# Mutating a nanobody against a bacterial NYN domain-containing protein

The target, a bacterial NYN domain-containing protein: MRSSTGGAGVARLPLAHELKIRQERVAVLVDLSNLLSMANEKMKFLSVVGLVNMLVAQGGNARQRVAGLVADGVSPYDRKRELLFESIRRNGLDVVIRPGKIRDGRADCNADLLLAMEAWKIADNILPDTVIIVSGDKDLEPTVKMLQARGIRVEVASSRSFLSRKLAESADVVHILDGYIEQRPLNRRFLGEAWACHPGHHPASSPSRGNS

The starting nanobody, numbered sequentially along its chain: QVQLQESGGGTVQPGGSLKLSCSAAPEISSRLRTYGWFRQAPGQEREFVAGILLKGLTTYYADSVKGRFTISRDNAMNAVYLQMNSVKAEDTAVYYCAAVSFQLPDFPEEDFDYWGQGTQVTVSS

Modelled complex:
């Protein structure tokens, strides 16, 4: 049982409204390459920190981010990705990288095992009320089920085209990101180029084709 | 075939009550997680009326109907209802039931996969 009876140094019974203001404790887990692929599909610039803040602010209850983690399945090979990681870290989110490589000209972006391991650590050590998973990948459905078995509410955030049916059906809440992404500025650095993660991550998990 | 079917529409006097029903075809009903009621008056865009998330039975209402309309779920009948009380002339519209297979708390019309054909509600003296 969590207790957040924060109070002054003088012992008194909390007022009823003080008990109502206990914040929902939220952890956010981001599959970075999956998220960036959603933005790239629409040619938009997406602030990872901005998205995390928006998702934590949603809902009618006061929410507190008690953990935030961004996972990436590819080691950075250029200065821009390294600068992104540093920006994310400066804003209080952890960055965890799975060592990876470029194969046949394509990045290996699968971070599913890494996200599952980090979800277990969060469930054991932080004990959040809610975990928000930012990914549409069907291979995260077992991670959702594991968290729910621990009594944790699980929310999933994805664009509609990247959201697998199995993942969506398993979640306690689904946030469709299409409207949010459409309001983001055009990302001119992708004009004339296509950048994609490993095929196992990229659109193959899109619900628009079914979820197999 | 029809996957969602509305019923219960008709003519009602101002201040009266009417109960709309929405049933899902058996082949989809077990997968549905969110239902919404939308309405469209002549010459106007379709607007959200009320919604329910089946996990937790959480309900949501447009400001224009809050306190007058109630959405509810009957698991035994696999039906969702819209109880309309204290109806007003501006409630005259075609009412549509919509559903989707996940918990969708914002009820954006474009994210619903299943739609009924609509049922007319007319509030007249």
């Amino acid at each position: 049982m969590r207790s957040s009876t924060g109070g002054a140094g003088v012992a008194r019974l909390p007022l009823a409204h003080e008990l109502k203001i206990r914040q929902e404790r939220v952890a956010v887990l981001v599959d970075l390459s999956n998220l960036l692929s959603m933005a790239n599909e629409k040619m938009k610039f997406l602030s990872v920190v901005g998205l995390v803040n928006m998702l934590v602010a949603q809902g009618g209850n006061a929410r507190q981010r008690v953990a935030g983690l961004v996972a990436d399945g590819v080691s950075p090979y250029d200065r821009k990705r390294e600068l992104l990681f540093e920006s994310i870290r400066r804003n209080g989110l952890d960055v965890v990288i799975r060592p990876g490589k470029i194969r046949d000209g394509r990045a290996d972006c699968n971070a599913d095992l890494l996200l599952a391991m980090e979800a277990w650590k969060i469930a054991d050590n932080i004990l959040p009320d809610t975990v928000i998973i930012v990914s549409g990948d069907k291979d995260l459905e077992p991670t959702v089920k594991m968290l729910q078995a621990r009594g944790i509410r699980v929310e999933v955030a994805s664009s509609r085209s990247f959201l697998s049916r199995k993942l969506a059906e398993s979640a306690d809440v689904v946030h469709i990101l299409d409207g949010y992404i459409e309001q983001r500025p055009l990302n001119r650095r992708f004009l004339g180029e296509a950048w994609a993660c490993h095929p196992g991550h990229h659109p193959a998990s899109s619900p628009s084709r079914g979820n197999s | 075939q029809v996957q969602l079917q509305e019923s219960g529409g008709g003519t009602v006097q101002p201040g009266g009550s009417l109960k709309l029903s929405c049933s899902a075809a058996p082949e989809i009903s077990s997968r549905l997680r969110t239902y919404g009621w939308f309405r469209q008056a002549p010459g106007q865009e379709r607007e959200f009326v009320a919604g329910i998330l089946l996990k937790g039975l959480t309900t949501y209402y447009a400001d224009s109907v809050k306190g007058r309309f109630t959405i509810s779920r009957d698991n035994a009948m696999n039906a969702v209802y819209l109880q309309m009380n204290s109806v007003k002339a501006e409630d005259t519209a075609v009412y549509y039931c919509a559903a989707v297979s996940f918990q969708l708390p914002d009820f954006p019309e474009e994210d619903f996969d299943y739609w009924g054909q609509g049922t007319q509600v007319t509030v007249s003296s």

All structures and binding effects described here were predicted by computation, and none was measured.

## Candidate 1: S101G

When S101G was modeled, the complex with the target was essentially unaffected. S101, in the binder's CDR3 loop, only grazed target E169, and glycine did the same. The serine hydroxyl apparently contributed little at this stage, and the working design kept S101.

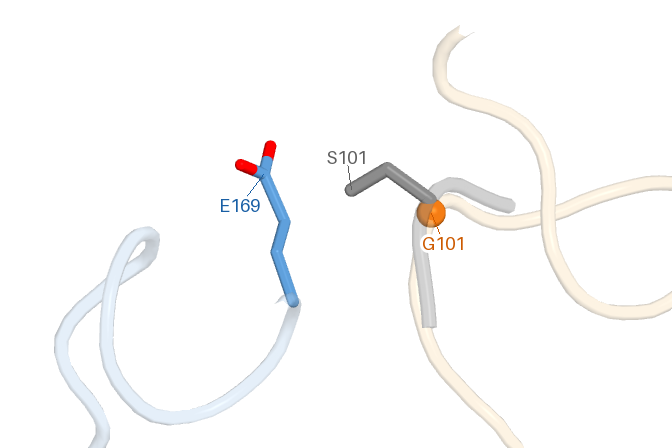
S101G beside target E169, with the old side chain in gray, the new one in orange and target residues in blue. Here and below, any dashes link polar atoms that lie close in one sampled model; only those that persist from model to model count as bonds in the text.

## Candidate 2: G56S

Following G56S, predicted binding was about the same. Neither residue at this CDR2 position made lasting contact with the target. Contacts shuffled elsewhere: binder S101 gained a hydrogen bond to target E169, for example, while binder Q103 lost one to the backbone of target D172. These changes may have offset each other, and the mutation was not kept.

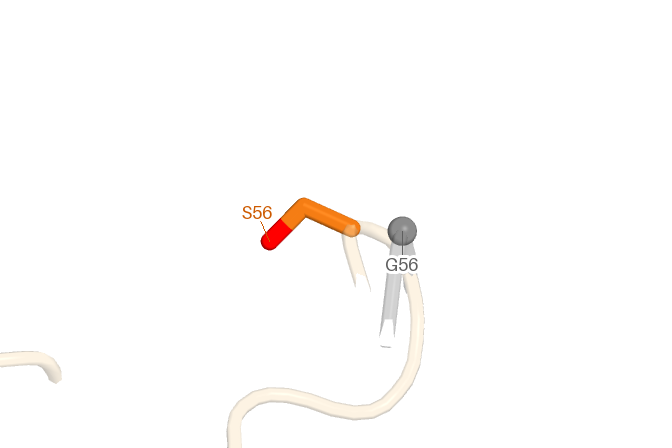
G56S, with no target residue near enough to draw.

## Candidate 3: S101I

Relative to the working design, S101I was predicted to disfavor complex formation. Serine had brushed target E169, but the isoleucine mutant could not be placed reliably on the target. A branched, greasy side chain may have suited this charged neighborhood poorly, though there were no dependable contacts to confirm that. Serine stayed.

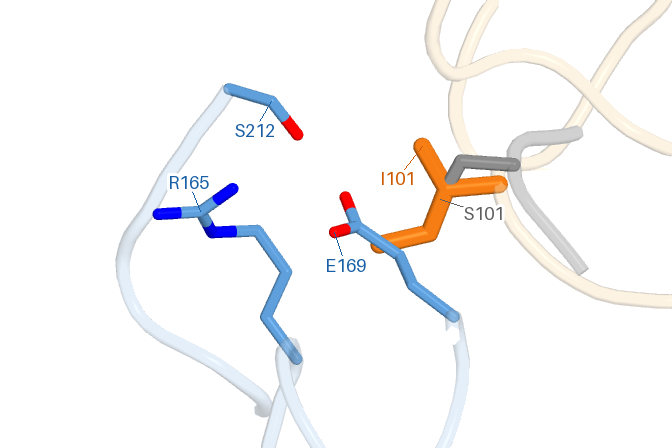
S101I with target R165, E169 and S212.

## Candidate 4: P105G

Owing to P105G, the modeled complex strengthened greatly. The CDR3 proline had rested against target V173, whereas glycine formed a backbone-to-backbone hydrogen bond with V174, the next residue in that target strand.

Proline has no backbone NH to donate, and its ring restricts the chain's shape. Removing it probably let the loop pair more fully with the strand. This candidate became the working design.

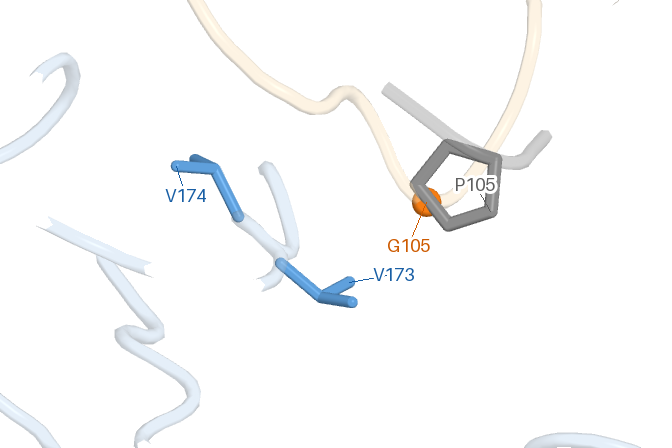
P105G with target V173 and V174.

## Candidate 5: S101L

The S101L mutant looked like a step backward in the predictions. Leucine, like serine, made only glancing contact with target E169, so its extra bulk bought no packing. Together with the glycine and isoleucine results, this suggested that the position tolerated small residues better than large hydrophobic ones. The mutation was dropped.

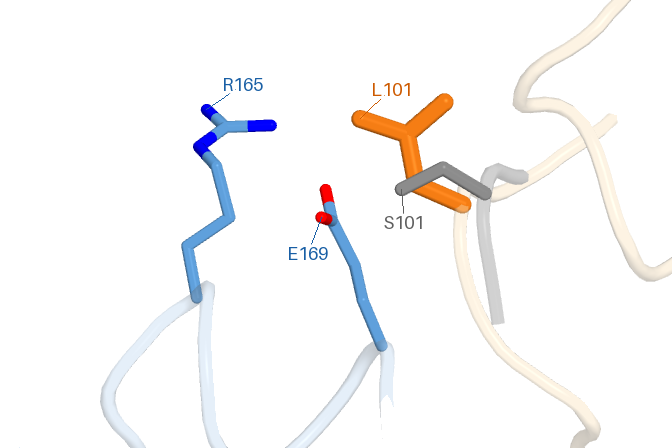
S101L with target R165 and E169.

## Candidate 6: Q103N

With Q103N in place, predicted binding was weaker than for the working design. In CDR3, Q103 had leaned on target D172 and shared a backbone hydrogen bond with target V174. Asparagine kept both interactions and added a hydrogen bond to the D172 backbone, but the binder shifted on the target.

The contacts alone did not explain the loss. Perhaps a side chain one carbon shorter required a less favorable overall fit. Glutamine was retained.

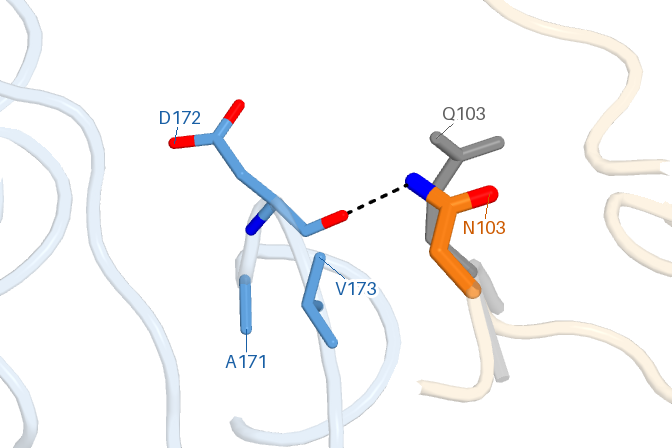
Q103N with target A171, D172 and V173.

## Candidate 7: D111Y

When D111Y was modeled, the complex was destabilized. The CDR3 aspartate had sat against target I176, and so did tyrosine, leaving no obvious cause in the contacts. In the starting design, however, D111 had formed a salt bridge with target R160, so a negative charge there may still have been useful. Aspartate stayed.

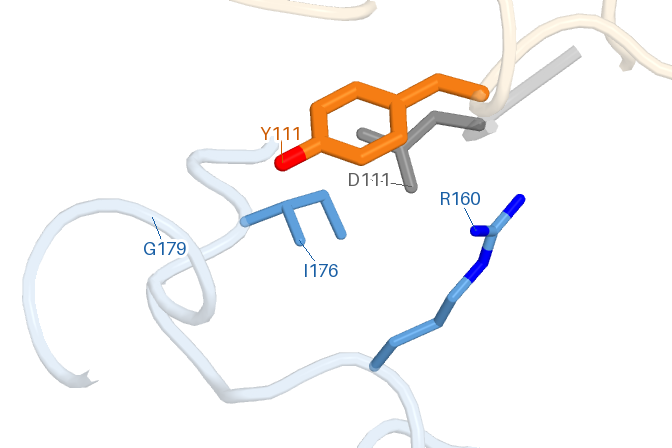
D111Y with target R160, I176 and G179.

## Candidate 8: L57G

Following L57G, the complex showed essentially unchanged binding in the model. Neither leucine nor glycine at this CDR2 position engaged the target consistently, which probably explained why a whole side chain could go at no apparent cost. The working design remained as it was.

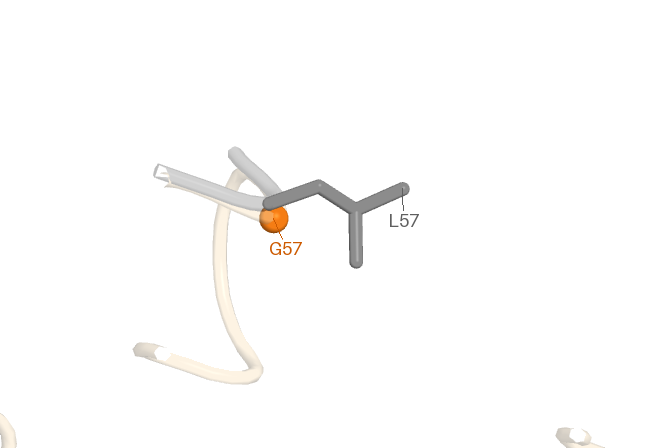
L57G, with no target residue close enough to show.

## Candidate 9: F102L

Compared with the working design, F102L seemed to disfavor the modeled complex. The CDR3 phenylalanine had nestled against target A168, in a helix, and target V174, in the strand. Leucine lost both contacts and met target I176 instead. Hydrophobicity alone was apparently insufficient, and the broad, flat ring may have been needed to span helix and strand. The mutation was set aside.

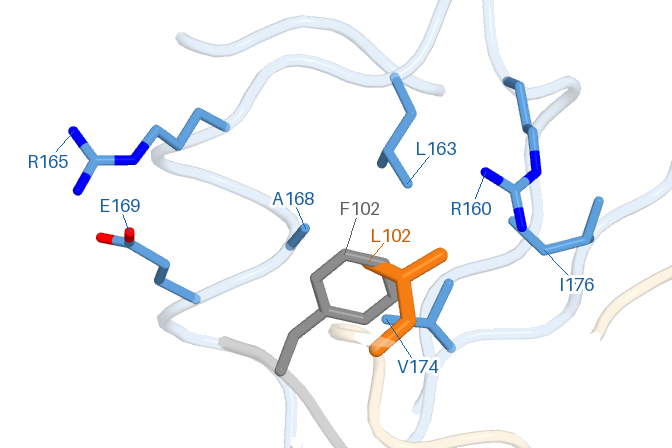
F102L with target R160, L163, R165, A168, E169, V174 and I176.

## Candidate 10: F102H

Owing to F102H, the predicted complex weakened sharply. Where phenylalanine had covered target A168 and V174, histidine yielded no trustworthy binding arrangement. Its ring is aromatic but smaller and more polar, plausibly a poor match for those nonpolar residues. Both substitutions thus pointed to a need for size and hydrophobicity together, and F102 stayed.

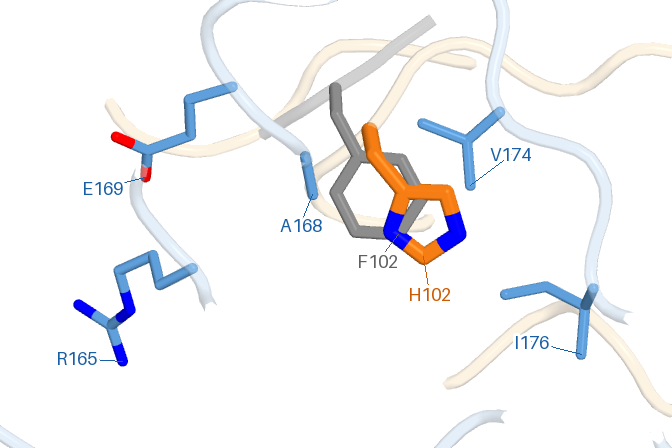
F102H with target R165, A168, E169, V174 and I176.

## Candidate 11: D106N

The D106N mutant looked like an improvement in the predictions. The CDR3 aspartate had made no stable contact, but asparagine settled against target H175 and I176 and hydrogen-bonded to the I176 backbone. The binder also shifted, bringing its P108 against target I176 and its D111 against target R160.

Asparagine is nearly the same shape as aspartate, but it is neutral and can donate hydrogen bonds, which probably made it easier to tuck against the strand. D106N joined P105G in the working design.

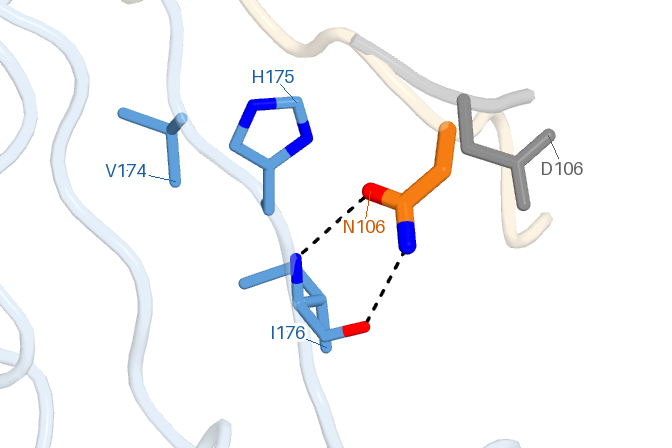
D106N with target V174, H175 and I176.

## Candidate 12: L53W

With L53W in place, computed binding was weaker than for the working design. The CDR2 leucine had only skimmed target V173, and tryptophan made fuller contact with it. Meanwhile, binder Q103 lost its packing against target D172, as did binder N106 against target H175. The large ring may have won its contact at the expense of CDR3's fit, and it was not kept.

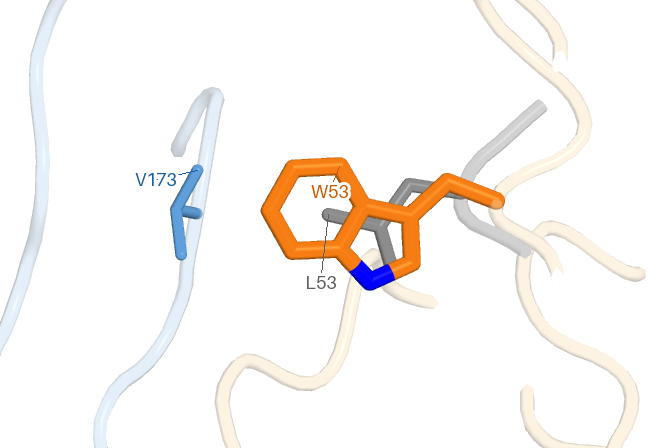
L53W with target V173.

## Candidate 13: P108V

When P108V was modeled, the complex was about as stable as before. The CDR3 proline had lain against target I176, while valine found no regular partner. The binder repositioned, and among other changes its F102 traded contacts with target R165 and E169 for ones with R160 and I176. The gains seemed to balance the losses, and proline remained.

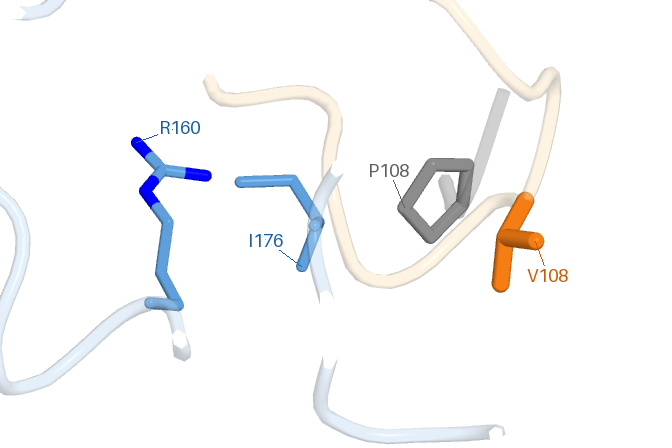
P108V with target R160 and I176.

## Candidate 14: G105L

Following G105L, the complex showed improved predicted binding. Leucine preserved glycine's backbone hydrogen bond with target V174 and added packing against the flanking V173 and H175. Elsewhere, binder S101 gained packing against target E169, and binder N106 exchanged its contact with target H175 and its bond to the I176 backbone for a hydrogen bond to target Q58.

This suggested that glycine's earlier advantage came from removing proline, with no special need for flexibility. Leucine offered the same backbone NH, plus a side chain to cover two residues on one face of the strand. G105L was carried forward.

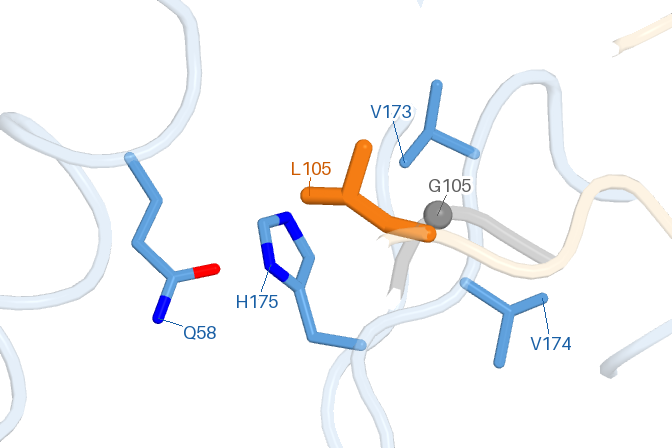
G105L with target Q58, V173, V174 and H175.

## Candidate 15: D111Y alongside L105 and N106

Relative to the updated working design, D111Y was predicted to strongly disfavor complex formation. Here the aspartate had formed a salt bridge with target R160 as well as touching target I176. Tyrosine lay against both and hydrogen-bonded to target D178, but it could not supply the charge.

The penalty exceeded that in candidate 7, plausibly because this time there was a salt bridge to lose. D111 stayed.

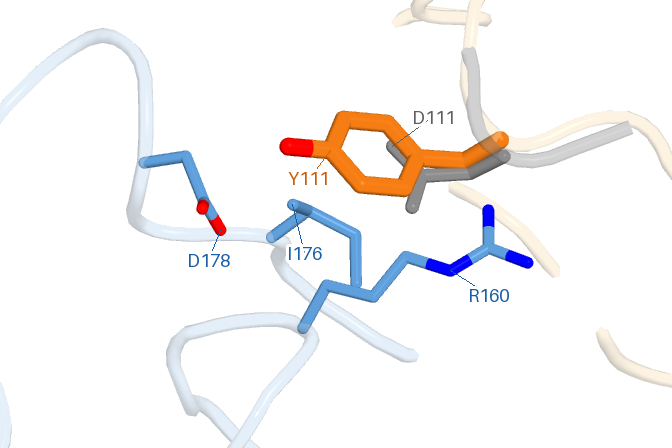
D111Y with target R160, I176 and D178.

## Candidate 16: L53W alongside L105 and N106

Owing to L53W, the modeled complex weakened greatly. Leucine had no persistent target contact in this design, while tryptophan again reached target V173. The binder moved: its S101 lost hydrogen bonds to target R165 and E169, and its F102 left target R165 for R160 and I176. With binder L105 already covering V173, the bulky ring may have crowded the site. The mutation was discarded.

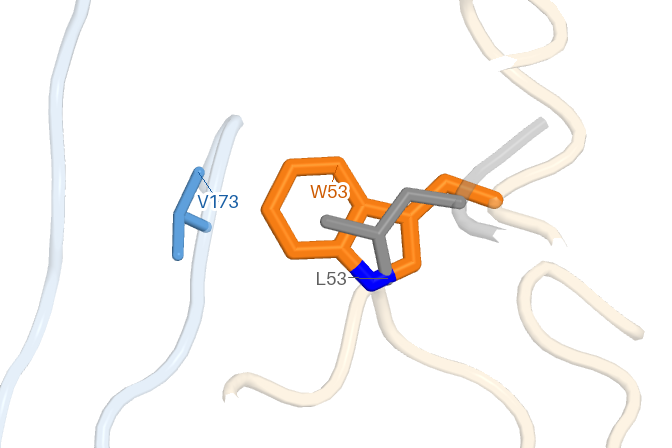
L53W beside target V173.

## The final design: P105L and D106N

The best design overall was candidate 14: QVQLQESGGGTVQPGGSLKLSCSAAPEISSRLRTYGWFRQAPGQEREFVAGILLKGLTTYYADSVKGRFTISRDNAMNAVYLQMNSVKAEDTAVYYCAAVSFQLLNFPEEDFDYWGQGTQVTVSS

It differed from the start by P105L, reached by way of glycine, and D106N. It was predicted to bind far better than the starting nanobody, and its interface was modeled with confidence.

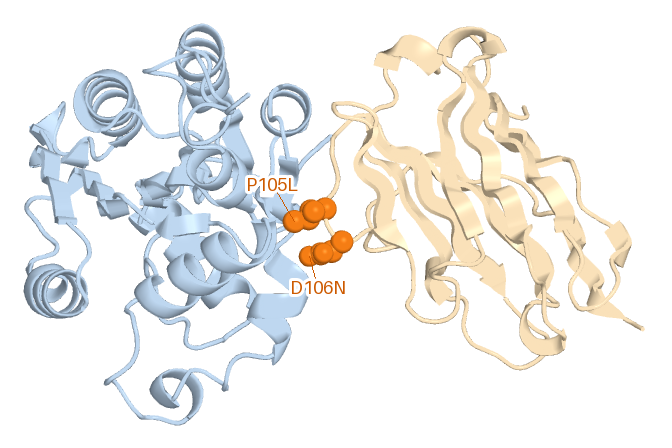
The final complex, with the target in pale blue, the binder in pale orange and the side chains of P105L and D106N as orange spheres.

## What this target wants from a binder

The predictions favored a CDR3 lying along the target strand from V173 to I176, with binder positions 103 and 105 both making backbone hydrogen bonds to V174. At 105, the best option tried combined a free backbone NH with a hydrophobic side chain. Glutamine was preferred to the shorter asparagine at 103, and a neutral amide to an acid at 106. Binder position 102 called for a large, nonpolar aromatic ring against target A168 and V174.

Complementary charges surrounded this core. Binder D111 paired with target R160, and replacing it with tyrosine hurt predicted binding both times. Binder D113 paired with target R165 and binder K55 with target D172, though neither was tested by mutation.

On the binder, the predictions argued against proline at 105, bulky hydrophobic residues at 101, smaller or more polar residues at 102, and tryptophan at 53. The mutations tried at 56, 57 and 108 made little difference. Added bulk was favored where it built on the strand pairing, and disfavored where it came with a lost charge pair or a disturbed CDR3.